The binder covered a largely helical surface of a 4-oxalocrotonate tautomerase domain-containing protein from an unclassified Streptomyces. Hydrophobic side chains lay there among threonines and charged residues, with loops at the edges.

Target sequence: MPHFTMRVDEAVLDGTTEPFLQTALTDAVGSVFGPELRALAAVDLIGLPAHRRSVGGKAAEGPYPVVVLSLREGAYHLPHLPDAPARLVAAIGEAVGKVLGARAREQLVITLEGVPEGRSGIAGKLV

The binder was a nanobody (VHH) of 118 residues, starting from this sequence: QVQLVESGGGLVQPGGSLRLSCVASGFTGGFGLSNWFRQAPGKEREFVAGVSGDGGLTYYADSVKGRFTVSRDDAKNTVYLQMNSLKPEDTGVYYCKRFSSSTFRNLWGQGTQVTVSS

Numbering runs sequentially along each chain and follows no antibody scheme. Nothing was measured: all structures and outcomes here came from computational prediction. In each round, a script mutated the best binder so far, called the reference, and the variant was compared with it.

## Round 1: Leu33Lys and Asp54Gln

Leu33Lys replaced a CDR1 leucine that rested against the target's Phe20 and Val99 and shared a backbone hydrogen bond with Val99. Asp54Gln, in CDR2, removed an acid that paired with target Lys98 but also sat near target Glu94.

The model predicted that the pair greatly weakened the interface, and it could not place the binder reliably. Putting a charge against hydrophobic residues was a plausible cause, although this round did not separate the mutations. Neither was kept.

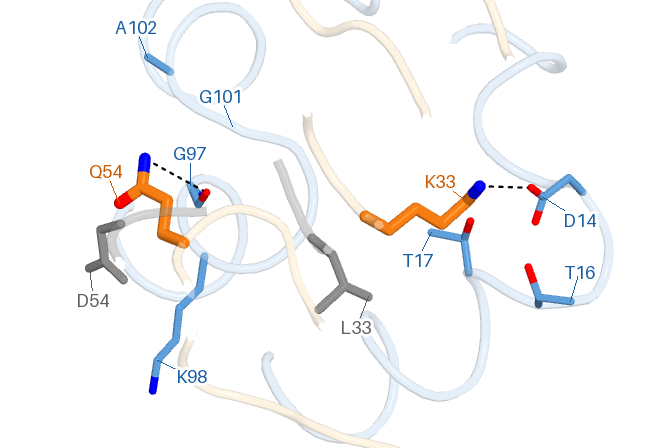
Leu33Lys and Asp54Gln, with old side chains in gray, new ones in orange and target residues, including Thr16, Thr17 and Lys98, in blue. These views use one predicted model apiece and draw its polar contacts as dashes; the text counts only contacts that most of the models share.

## Round 2: Leu33Arg

Leu33Arg changed only the leucine lying against target Phe20 and Val99. When binding was computed, the mutation hurt it severely and was discarded. No dependable bound arrangement emerged. This nonpolar patch probably needed a hydrophobic partner, and could not repay the cost of stripping water from arginine's charged tip.

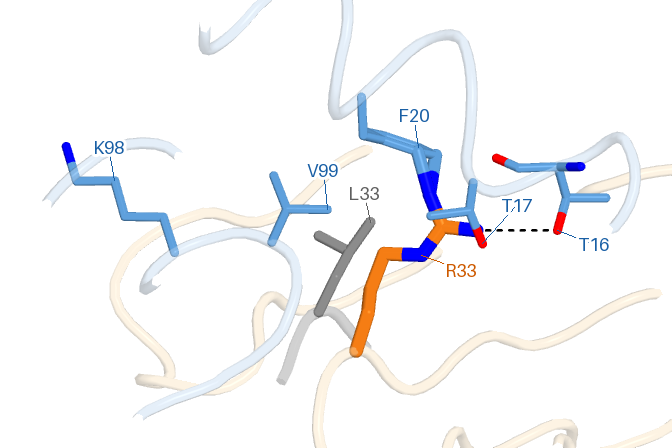
Leu33Arg with target Thr16, Thr17, Phe20, Lys98 and Val99.

## Round 3: Asp54Arg

Asp54Arg reversed the charge of the CDR2 residue that formed a salt bridge with target Lys98 while lying close to the like-charged Glu94. This binder outperformed the reference in predicted binding and took its place.

Arg54 formed a salt bridge with Glu94, though it also approached the target's positive Arg105. Turning the repulsion from Glu94 into attraction may have outweighed losing the Lys98 bridge, but the pose shifted too. Binder Leu33 reached target Thr17, binder Leu57 reached Phe20, and binder Phe47 moved from Phe20 to Thr16, which binder Lys97 released.

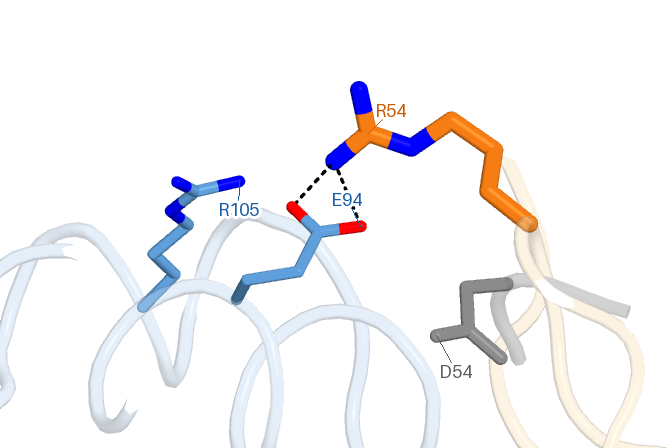
Asp54Arg with target Glu94 and Arg105, the old binder overlaid on the new pose.

## Round 4: Ser102Asp

Ser102Asp placed an acid in CDR3, where serine made a backbone hydrogen bond to target Arg103. According to the model, the interface stayed about as strong as before. Asp102 kept that bond and added no salt bridge, suggesting that the main chain did the work here. The reference retained serine.

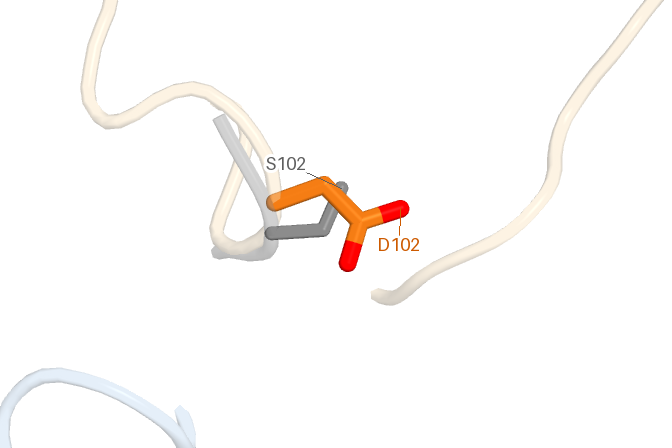
Ser102Asp, with no target residue near enough to be drawn.

## Round 5: Ser52Tyr and Thr58Leu

Ser52Tyr enlarged a CDR2 residue that lay against target Lys98, while Thr58Leu replaced one that only grazed target Phe20. Binding was evaluated for the pair, which was predicted to hurt it badly, and both were dropped.

The model found no convincing way to seat the variant. A tyrosine ring may have been too bulky beside Lys98, though a contribution from Leu58 could not be excluded.

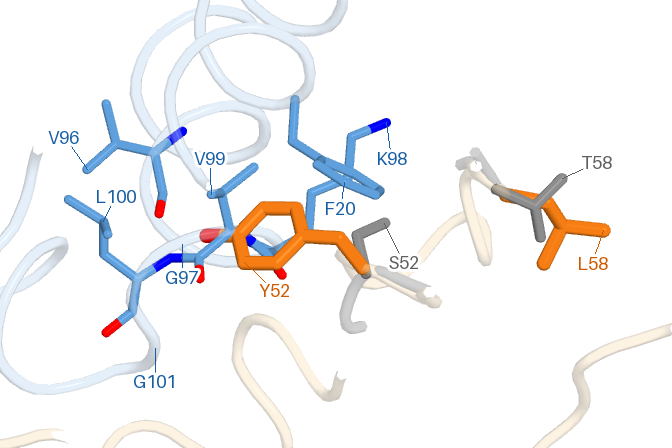
Ser52Tyr and Thr58Leu overlaid on the earlier pose, with target residues including Phe20, Lys98 and Val99.

## Round 6: Phe104His

Phe104His altered a CDR3 ring that, in the current reference, nestled against target Asp9, Val12, Pro63 and Leu100. The variant underperformed the reference in modelled binding and was set aside.

His104 touched target Gly62 and Pro63 but no longer Asp9, Val12 or Leu100. The smaller, more polar ring probably covered this mostly hydrophobic patch less well.

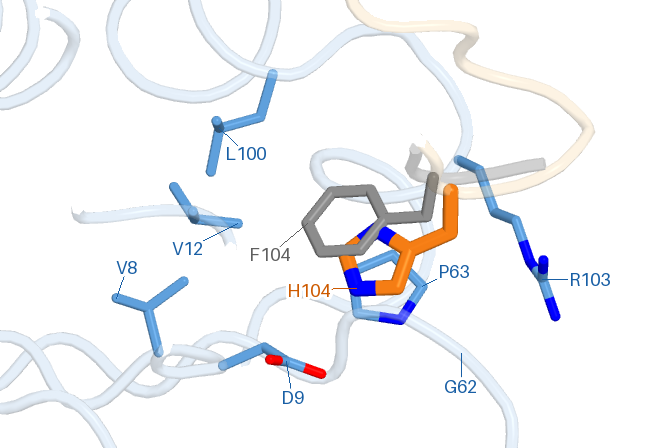
Phe104His with target residues including Asp9, Val12, Gly62, Pro63 and Leu100.

## Round 7: Gly32Glu and Leu33Arg

Gly32Glu added a side chain where CDR1 skimmed the target from Lys98 to Gly101. Leu33Arg replaced the neighboring leucine, by now in contact with target Thr17, Phe20 and Val99.

The model indicated a far weaker interface, with no trustworthy placement, so the reference stood. Arg33 alone had been enough for such a result in round 2. The adjacent acid did not rescue it, and its own effect remained unknown.

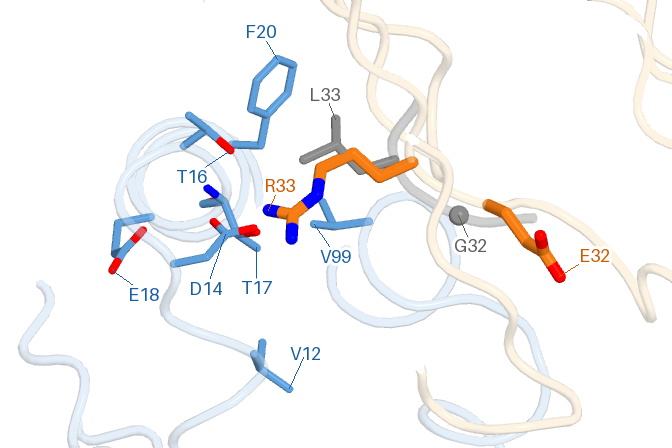
Gly32Glu and Leu33Arg overlaid on the earlier pose, with target residues including Thr17, Phe20 and Val99.

## Round 8: Gly50Leu

Gly50Leu put a branched hydrophobic side chain on a CDR2 glycine that just brushed target Phe20. Computed binding suffered greatly, and the mutation was rejected.

The binder's position became uncertain. Although leucine usually suits an aromatic neighbor, there was probably no room for a side chain here, with glycine leaving the space that Phe20 needed.

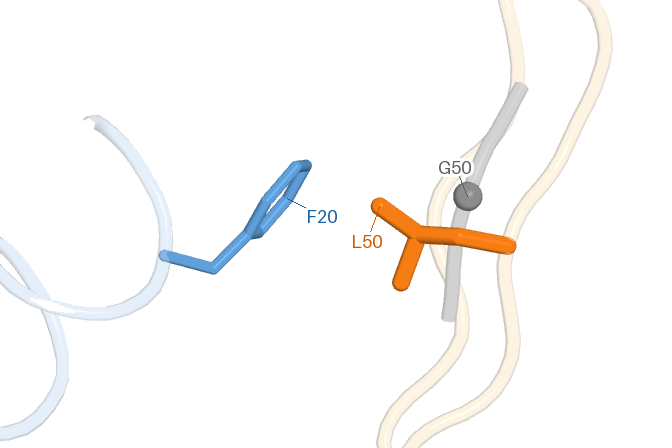
Gly50Leu beside target Phe20.

## Round 9: Phe104Arg

Phe104Arg exchanged the ring contacting target Asp9, Val12, Pro63 and Leu100 for a flexible, positive side chain. This binder fell far short of the reference in predicted binding and was not kept.

Arg104 formed a salt bridge with Asp9 but lost the ring's packing. Binder Phe99 left target Leu100 and gained Ala11, while binder Ser101 gained target Pro63 but lost Gly101 and its hydrogen bond to the Ala102 backbone. As with histidine, the likely cost was hydrophobic coverage, which an ion pair apparently could not replace.

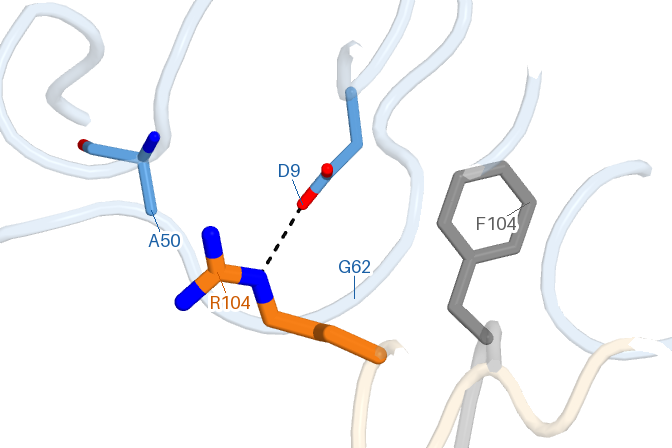
Phe104Arg with target Asp9, Ala50 and Gly62, the old binder overlaid on the new pose.

## Round 10: Phe99Ile and Thr103Tyr

In CDR3, Phe99Ile replaced a ring resting on target Val12 and Leu100, and Thr103Tyr replaced a residue in marginal contact with target Arg103. The model predicted that the pair strengthened the interface, and both joined Asp54Arg in the reference.

Ile99 still met Leu100, Tyr103 made no persistent target contact, and binder Phe104 now also reached target Ala104. A smaller hydrophobe might have let the loop settle, or tyrosine might have influenced its shape. Neither mutation could be credited separately.

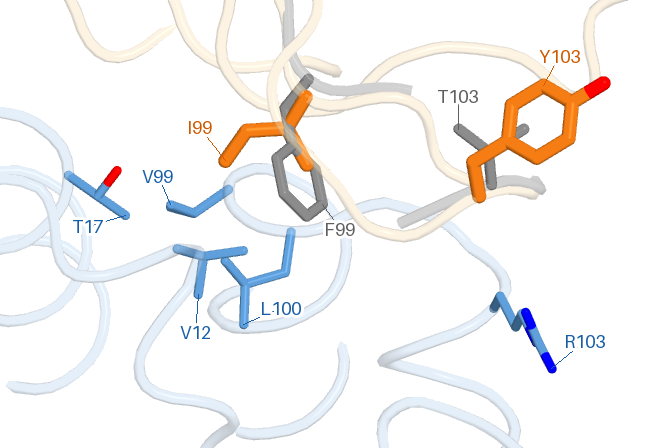
Phe99Ile and Thr103Tyr with target Val12, Thr17, Val99, Leu100 and Arg103.

## Round 11: Ser52Asn and Ser101Gly

Ser52Asn lengthened the residue against target Lys98. Ser101Gly stripped the side chain from a CDR3 serine that touched target Gly101 and hydrogen-bonded to the backbone of Ala102 and Arg103.

On evaluation, the pair sharply reduced predicted binding, and neither was retained. No well-defined complex remained to inspect. Crowding at binder position 52, loss of the Ser101 hydroxyl and a more flexible loop were all possible causes.

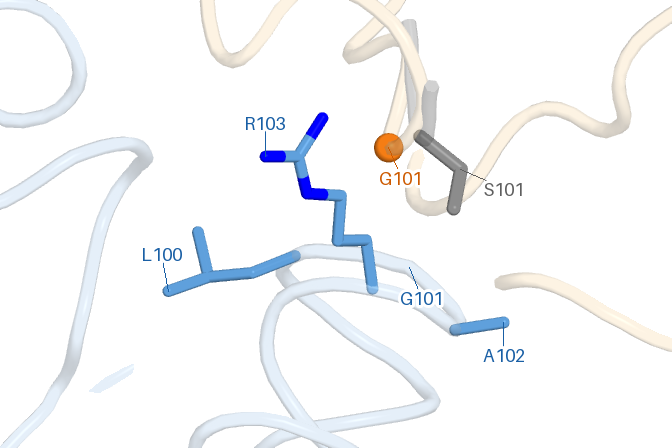
Ser101Gly with target Leu100, Gly101, Ala102 and Arg103.

## Round 12: Gly50Ser

Gly50Ser added a small polar side chain to the glycine at the edge of target Phe20. The resulting binder was predicted to bind much less well than the reference, so glycine stayed.

Ser50 and binder Phe47 both came against Phe20, but binder Leu57 lost it, and binder Asn35 and Phe47 lost their contacts with target Thr16. Together with round 8, this suggested that even a small side chain disturbed the fit around Phe20.

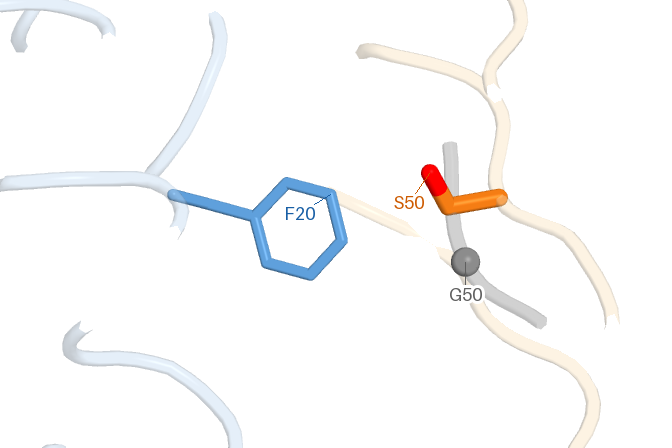
Gly50Ser beside target Phe20.

## Round 13: Leu57His and Ser101Ala

Leu57His changed a CDR2 leucine spanning target Phe20, Thr23, Ala24 and Lys98. Ser101Ala removed the hydroxyl from the serine bonded to the target backbone at Ala102 and Arg103. The model reported a weaker interface, and the pair was dropped.

His57 retained only Lys98, and Ala101 scarcely reached target Leu100 and Arg103. Elsewhere, the binder lost contacts with target Thr16 and Thr17 and gained others with Phe20 and Gly97. Reduced nonpolar packing, missing hydrogen bonds or both could have explained the decline.

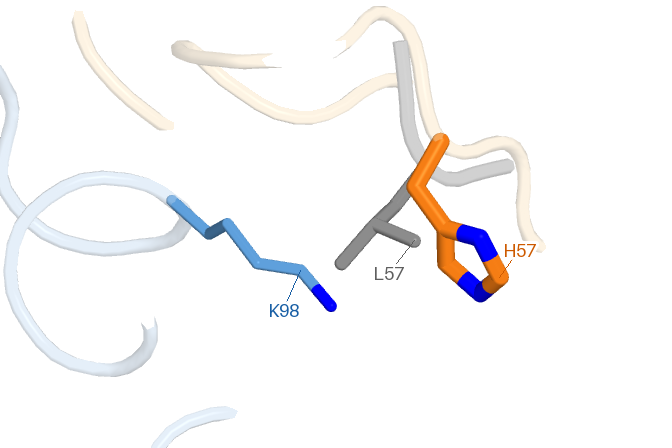
Leu57His with target Lys98, the old binder overlaid on the new pose.

## Round 14: Ser52Arg and Ser101Ile

Ser52Arg and Ser101Ile enlarged the serines that met, respectively, target Lys98 and the target stretch from Gly101 to Arg103. In the calculation they hurt binding heavily, and the reference was unchanged.

The variant had no reliable docking position. Arginine brought bulk and positive charge toward Lys98, while isoleucine's side chain could not form hydrogen bonds. Either might have been responsible.

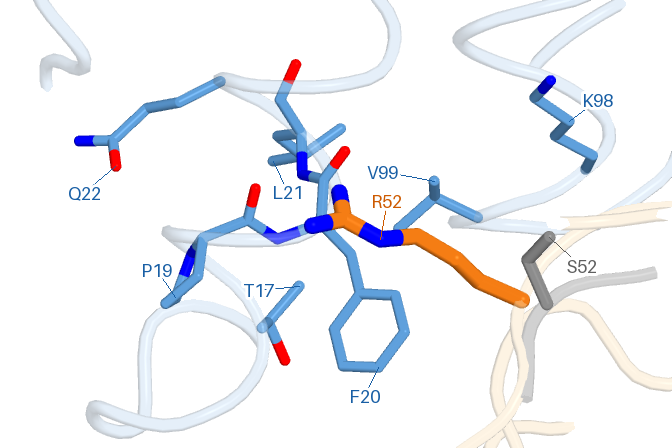
Ser52Arg overlaid on the earlier pose, with target residues including Phe20, Lys98 and Val99.

## Round 15: Asn35Asp and Leu57Asn

Asn35Asp put a charge on a CDR1 residue that hydrogen-bonded to target Thr16. Leu57Asn introduced a polar side chain where leucine covered target Phe20, Thr23, Ala24 and Lys98.

This binder trailed the reference by a wide margin in expected binding and was discarded. Its placement was too uncertain to interpret. Losing leucine's nonpolar surface would fit round 13, but a partly buried charge at position 35 could also have been costly.

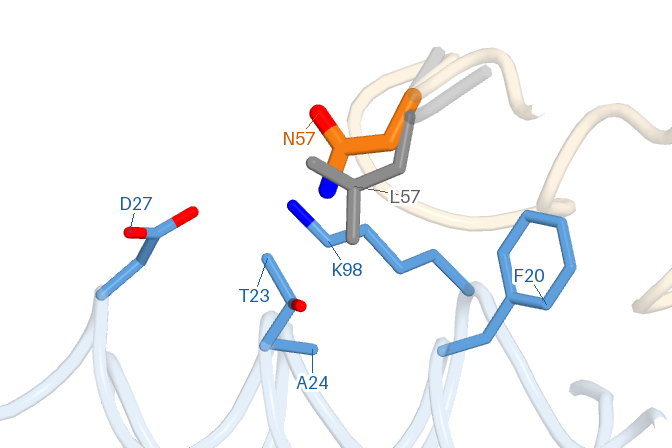
Leu57Asn overlaid on the earlier pose, with target Phe20, Thr23, Ala24, Asp27 and Lys98.

## Round 16: Leu33Ala

Leu33Ala shortened the leucine contacting target Thr17, Phe20 and Val99 without adding charge. The model predicted a drastically weakened interface and settled on no clear complex. Leucine was retained.

Alanine's failure suggested that avoiding charge was not enough here. The site seemed to need a hydrophobic side chain large enough to bridge Phe20 and Val99.

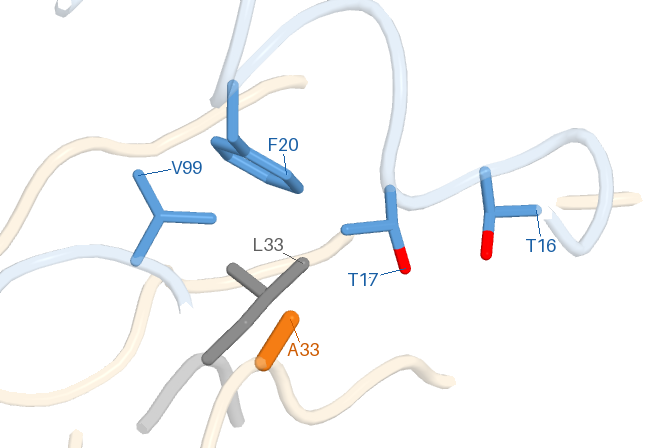
Leu33Ala with target Thr16, Thr17, Phe20 and Val99.

## Round 17: Asn35Ser

Asn35Ser replaced the asparagine hydrogen-bonded to target Thr16 with a smaller, still neutral residue. Binding was computed for the mutation, which helped it, and the variant became the reference.

Ser35 had no lasting contact with the target, so its contacts did not explain the gain. The shorter side chain may simply have given its neighbors more room.

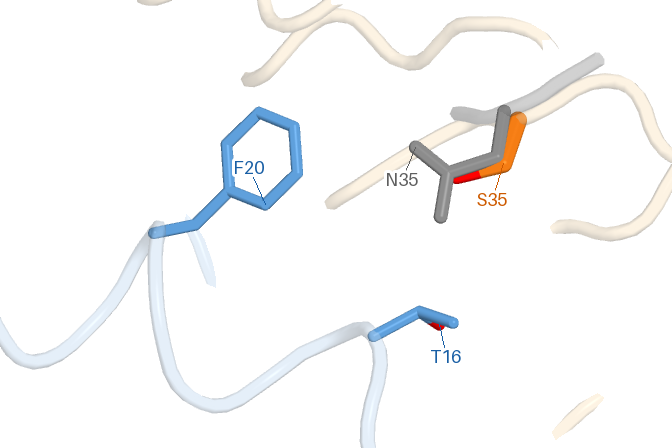
Asn35Ser with target Thr16 and Phe20.

## The resulting design

The best design overall carried Asn35Ser, Asp54Arg, Phe99Ile and Thr103Tyr. Its predicted binding was far better than that of the starting nanobody, and its interface was modelled with confidence.

Final sequence: QVQLVESGGGLVQPGGSLRLSCVASGFTGGFGLSSWFRQAPGKEREFVAGVSGRGGLTYYADSVKGRFTVSRDDAKNTVYLQMNSLKPEDTGVYYCKRISSSYFRNLWGQGTQVTVSS

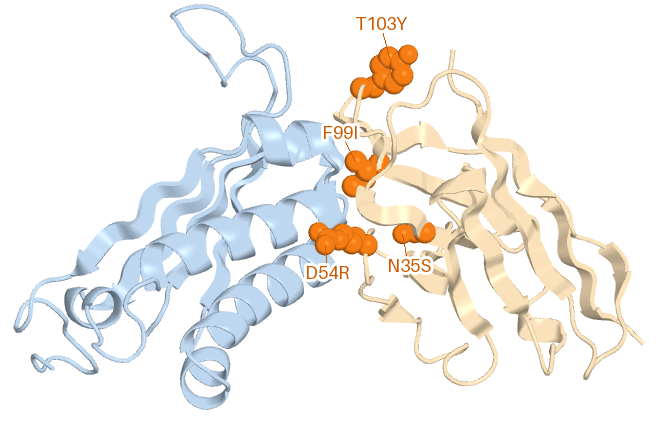
The whole final complex, with the target in pale blue, the binder in pale orange and side chains that differ from the start as orange spheres.

## What this target wanted from a binder

The predictions favored substantial hydrophobic side chains at binder positions 33 and 104. Leu33 lay against target Thr17, Phe20 and Val99, while Phe104 covered target Val8, Asp9, Val12, Pro63, Leu100 and Ala104, with binder Ile99 alongside. Binder Leu57, Phe47 and Tyr59 completed the packing around target Phe20, although Leu57 was changed only in pairs and the other two were never varied.

Small residues were favored nearby: glycine at binder position 50, serine at 35 and, on the weaker evidence of paired mutations, serine at 52 and 101. Ser101 bonded to the target's main chain, and backbone hydrogen bonds linked binder Leu33, Gly53 and Ser102 to target Val99, Lys98 and Arg103, respectively. Arginine was preferred to aspartate at binder position 54, although its salt bridge to target Glu94 was not among the final design's steady contacts.

The predictions argued against positive charge or a much shorter side chain at binder position 33, polar or charged replacements at 104, and adding a side chain at 50. More tentatively, they disfavored bulk at 52, polarity at 57 and loss of the hydroxyl at 101.